# Fitting a nanobody to a wheat-relative lipase

A phenylalanine sits in a helix of this target, its aromatic ring only a few residues from an arginine and an aspartate. The protein is GDSL esterase/lipase EXL3 from Triticinae, possibly just one domain of it, and the binder is a nanobody.

Target: MLQTATSSTGQLELFLEYKERLRTLVGEEEMTRVISEGIYFTVMGANDLANNYFAIPLRRHQYDLPSYVKFLVSSAVNFTMKLNDMGAKKIAFIGIPPIGCCPSQRELGSRECEPMRNQAANLFNSEIEKEIHRLDAEQNVQGSKFIYLDIYYNLLDLIQRPGFYDFKEVTEGCCGSTVLNAAIFIKNHPACPNAYDYIFWDSFHPTEKAYNIVVDKLFQQNMQYLM

Starting nanobody: QVQLVESGGGLVQAGGSLRLSCAASGFTFSKQDMHWYRQAPGKEREWVAAIRAGSGSTHYADSVKGRFTISRDNAKNTVYLQMNSLKPEDTAVYYCNVRIYYFGEGLVDYWGQGTQVTVSS

Numbering runs sequentially along each chain, with no antibody scheme. All structures and outcomes here are computed predictions, and real binding may differ. Each variant is compared with the working design, the best so far.

## D33Y/L107M

The binder's CDR1 aspartate becomes aromatic, and a CDR3 leucine becomes a flexible methionine. Neither has dependable contacts, because the starting nanobody cannot be placed reliably on the target. The pair is predicted to weaken binding. Placement stays uncertain, so neither substitution can be singled out.

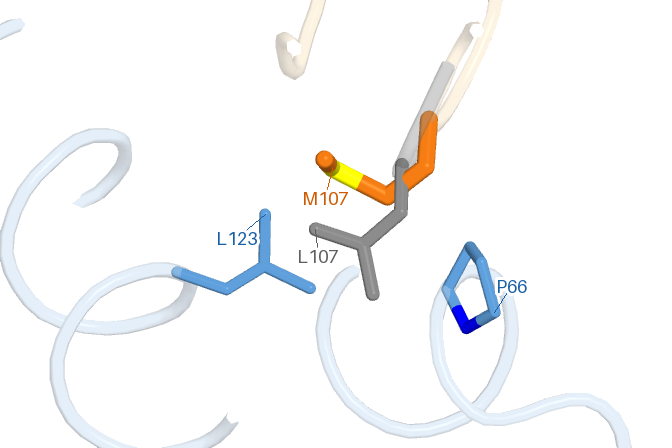
L107M near target P66 and L123, with the old binder overlaid on the new pose, the old side chain gray, the new one orange and target residues blue. The close-ups each come from a single predicted structure, whose polar contacts are dashed; the text follows the consensus of the predictions, so the two can differ.

## R99H

A CDR3 arginine with no established partner becomes a shorter, mostly neutral histidine. Predicted affinity trails that of the working design. Reach or charge may matter, but the docking is too uncertain to tell.

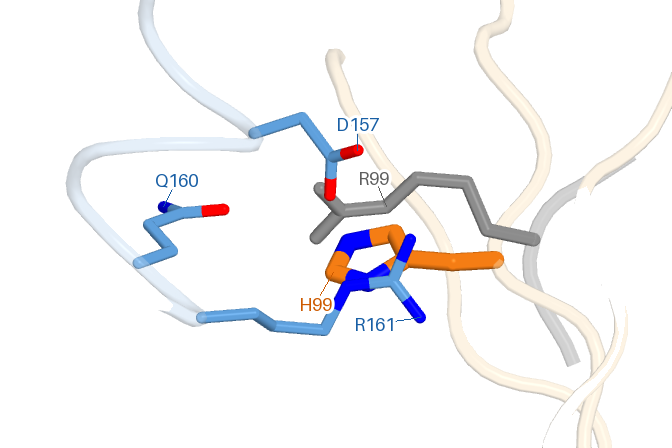
R99H with target D157, Q160 and R161.

## D33F

Here D33, its partners unknown, trades its charge for a hydrophobic ring. The binder is expected to end up binding worse, again without a settled position. Both variants with a ring here fall short, for reasons the structures don't reveal.

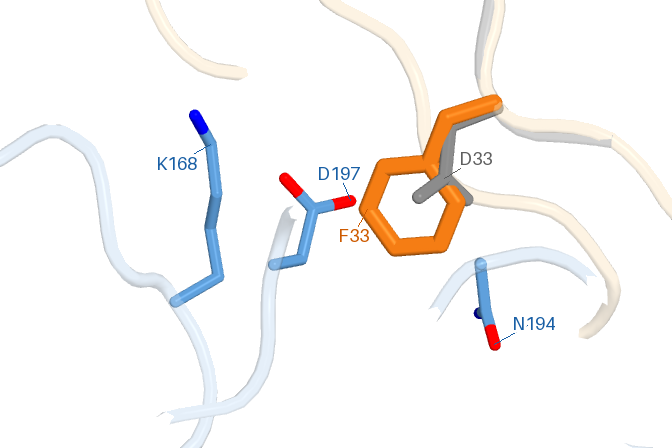
D33F near target K168, N194 and D197, with the old binder overlaid on the new pose.

## H59K/N97L

CDR2 gains a positive charge while the base of CDR3 swaps an amide for a hydrocarbon. Neither original residue has a defined contact. The modelled interaction loses strength, and no trustworthy interface emerges to separate the two effects.

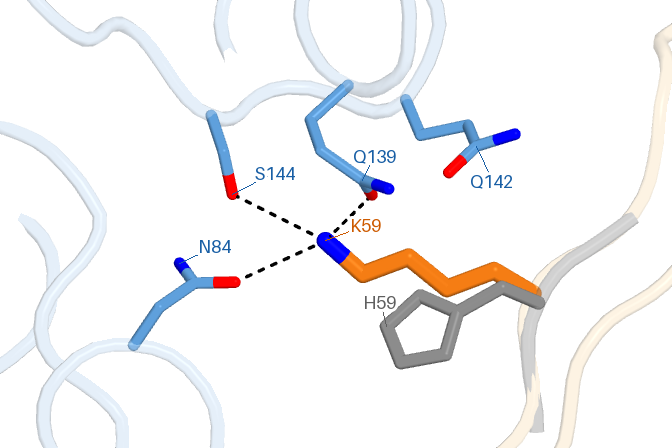
H59K near target N84, Q139, Q142 and S144, with the old binder overlaid on the new pose.

## Y101M/L107I

Two CDR3 residues without known partners change, one losing its ring and hydroxyl, the other moving its branch nearer the backbone. Predicted engagement with the target likely fades. The complex remains too ill-defined to say why.

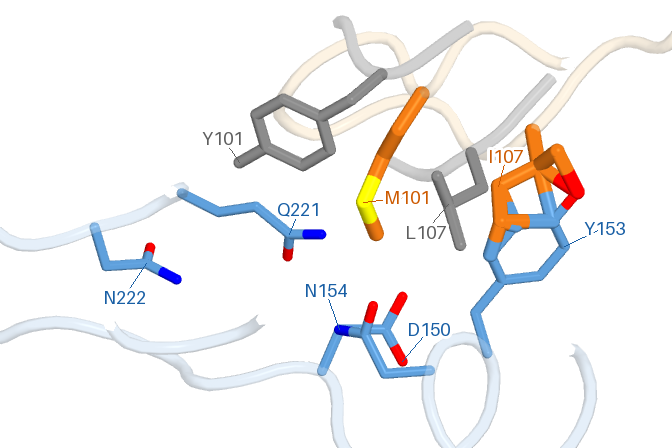
Y101M/L107I with target D150, Y153, N154, Q221 and N222.

## H59M

H59, still unplaced, gives way to methionine, removing a ring that can donate and accept hydrogen bonds. In the model this appears to impair binding. No clear docking arrangement explains the loss.

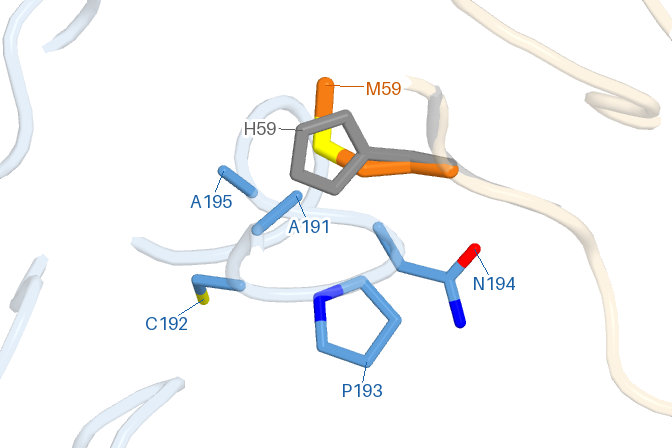
H59M near target residues A191 to A195, with the old binder overlaid on the new pose.

## H35R

This CDR1 histidine, with no contacts to go on, becomes a long, positively charged arginine. The expected effect is weaker binding, and where the arginine would land is unresolved.

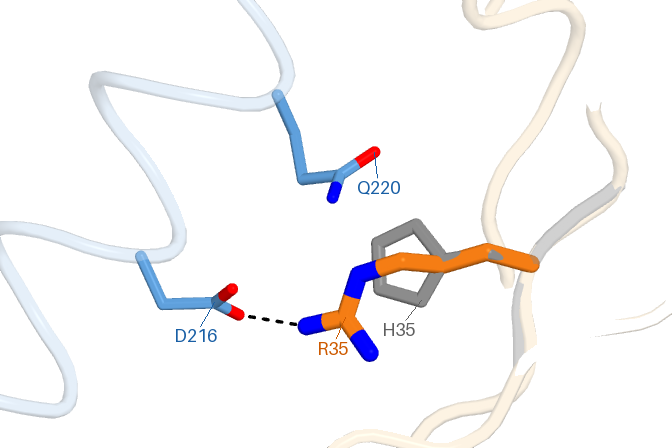
H35R near target D216 and Q220, with the old binder overlaid on the new pose.

## H35M

The same histidine now becomes nonpolar. Computed affinity falls below the working design's, with the orientation still in doubt. Since neither replacement helps, histidine's compact polar ring may suit this spot.

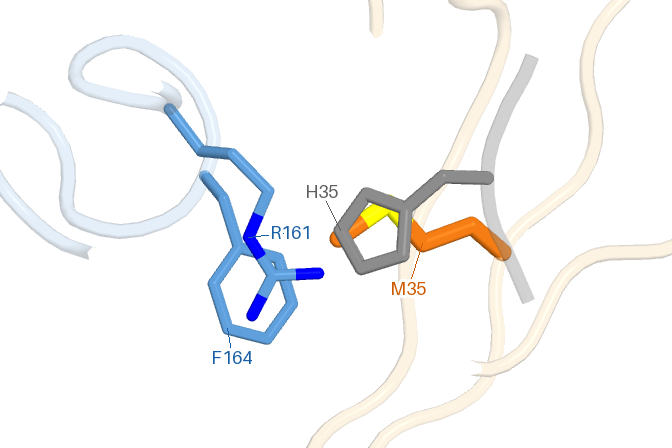
H35M with target R161 and F164.

## R99D

This substitution reverses the charge of R99, whose partners remain undefined. The binder is predicted to bind less well and finds no reliable site. As with histidine, losing the long positive side chain is a possible cause.

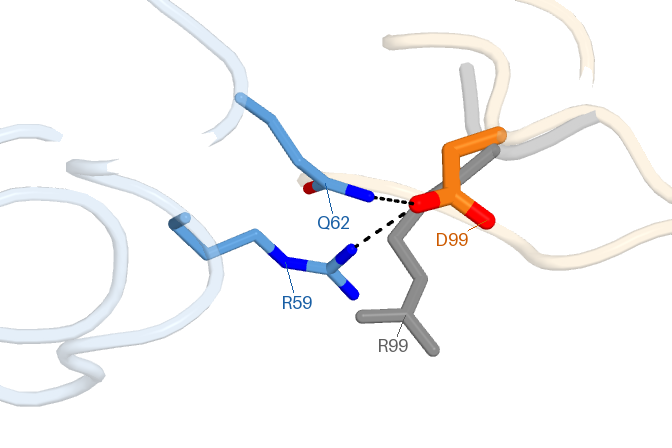
R99D near target R59 and Q62, with the old binder overlaid on the new pose.

## Y101F/G106A

In the unplaced CDR3, a tyrosine loses its hydroxyl and a glycine gains a methyl group that restricts the backbone. The predicted interaction is weaker than the working design's. There are no credible contacts to interpret.

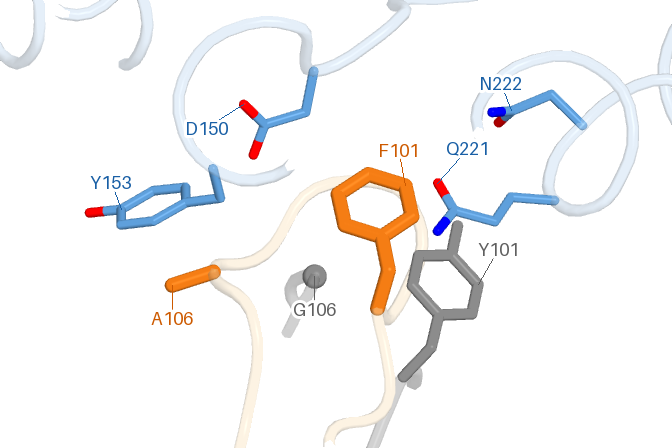
Y101F/G106A with target D150, Y153, Q221 and N222.

## A50G

A50, at the start of CDR2 and without an assigned partner, loses its methyl group. Engagement with the target is predicted to intensify greatly, and A50G enters the working design.

The nanobody now has a defined position, with G50 just grazing target F164. Removing the methyl plausibly lets that ring settle among the surrounding binder side chains.

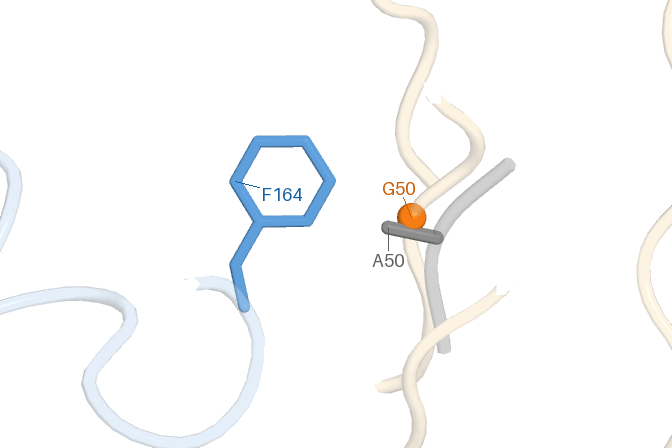
A50G with target F164.

## A53K/L107Y

A53 in CDR2 makes no lasting contact, while L107 in CDR3 rests against target Y153 and N154. Replacing them with lysine and tyrosine appears to enhance binding in the model, and both are carried forward.

Y107 keeps leucine's contacts and adds hydrogen bonds to target N154, K217 and Q221. A ring tipped with a hydroxyl suits this mix of aromatic and polar neighbours. K53 finds no regular partner, so tyrosine is the likelier contributor, though it is not tested alone.

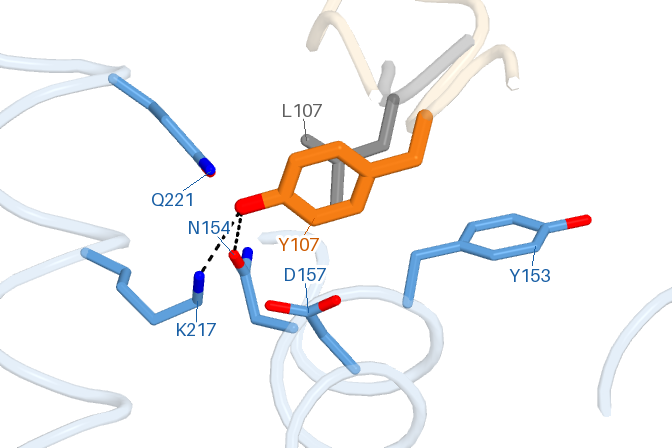
L107Y with target Y153, N154, D157, K217 and Q221.

## G50I/G104T

Two binder glycines acquire branched side chains. G50 lightly brushes target F164, and G104 in CDR3 does the same to E129. The pair is predicted to weaken binding sharply, and the working design stands.

The nanobody can no longer be placed with confidence. Isoleucine may crowd F164, threonine may distort CDR3, or both.

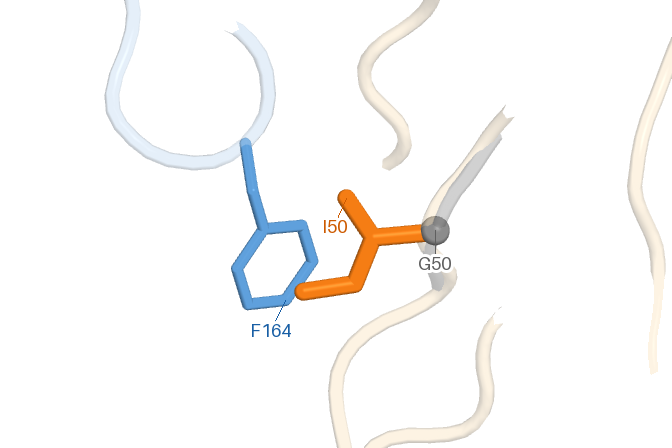
G50I beside target F164, with the variant overlaid on the earlier design's pose.

## G50A

Alanine returns in place of G50, at the edge of target F164. Predicted affinity trails that of the working design, so glycine stays.

A50 makes fuller contact with F164, but binder Y37 loses touch with target R161, and binder H59 loses its hydrogen bond to D166. Even a methyl seems to hold the surfaces slightly out of register, which fits both earlier changes here. More contact at one position can cost contacts elsewhere.

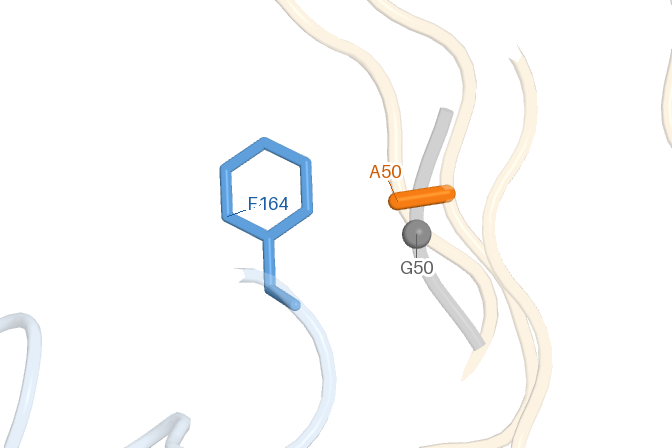
G50A with target F164.

## R99G/Y101F

Binder R99 forms a salt bridge with target D157 and a hydrogen bond with Q160, and lies against R161 despite their like charges. Y101 leans on target Q221. With both replaced, the binder is expected to bind worse, and neither substitution is kept.

F101 still meets Q221, but G99 has no consistent contact. Binder F103 picks up target I147 and N222, while hydrogen bonds vanish from H59 to D166 and from Y107 to N154 and K217. Losing the arginine probably lets the interface shift, in keeping with R99H and R99D, although the missing hydroxyl could contribute.

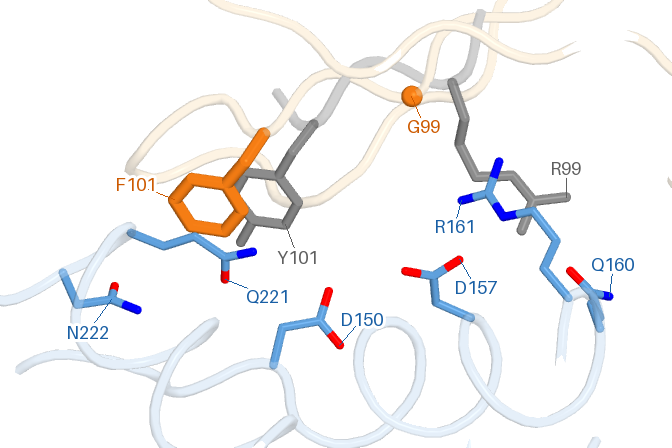
R99G/Y101F with target D150, D157, Q160, R161, Q221 and N222.

## F103R

F103 in CDR3 lies against target Y225. With arginine there, the modelled interaction gains strength, and F103R joins the working design.

R103 retains the Y225 contact, and the backbone of neighbouring G104 gains a hydrogen bond to target E129. Arginine's flat, charged end can sit well against an aromatic ring, and may reposition the loop enough to form that bond.

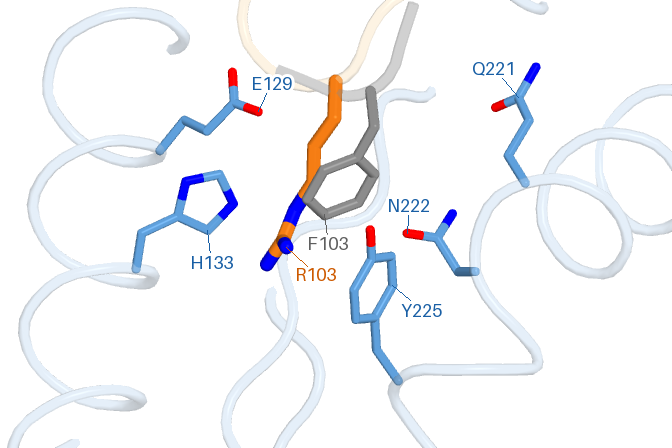
F103R with target E129, H133, Q221, N222 and Y225.

## The resulting design

The best design overall is A50G/A53K/F103R/L107Y. It is predicted to bind far better than the start, with a confidently modelled interface.

Final nanobody: QVQLVESGGGLVQAGGSLRLSCAASGFTFSKQDMHWYRQAPGKEREWVAGIRKGSGSTHYADSVKGRFTISRDNAKNTVYLQMNSLKPEDTAVYYCNVRIYYRGEGYVDYWGQGTQVTVSS

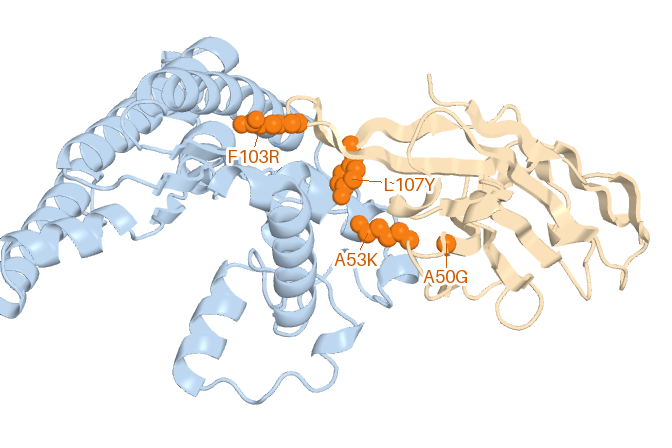
The final complex, with the target pale blue, the binder pale orange and side chains that differ from the start as orange spheres.

## What this target wants

The predictions favor room for target F164. Glycine at binder position 50 appears to provide it, while D33, H35, W47, R52 and H59 surround the ring. Nearby, polar side chains do the anchoring: binder H35 and N97 hydrogen-bond to target R161, and H59 to D166.

Along CDR3, they favor side chains that combine surface contact with polar chemistry. Binder R99 pairs with target D157 and Q160, Y101 hydrogen-bonds to D150, and Y107 links N154, K217 and Q221. Arginine is preferred to phenylalanine at 103, beside Y225, with the G104 backbone reaching E129.

Above all, the predictions argue against a side chain at 50 or giving up R99. They also disfavor aromatics at 33 and the replacements tried for H35 and H59, though that evidence comes from uncertain poses and is weaker.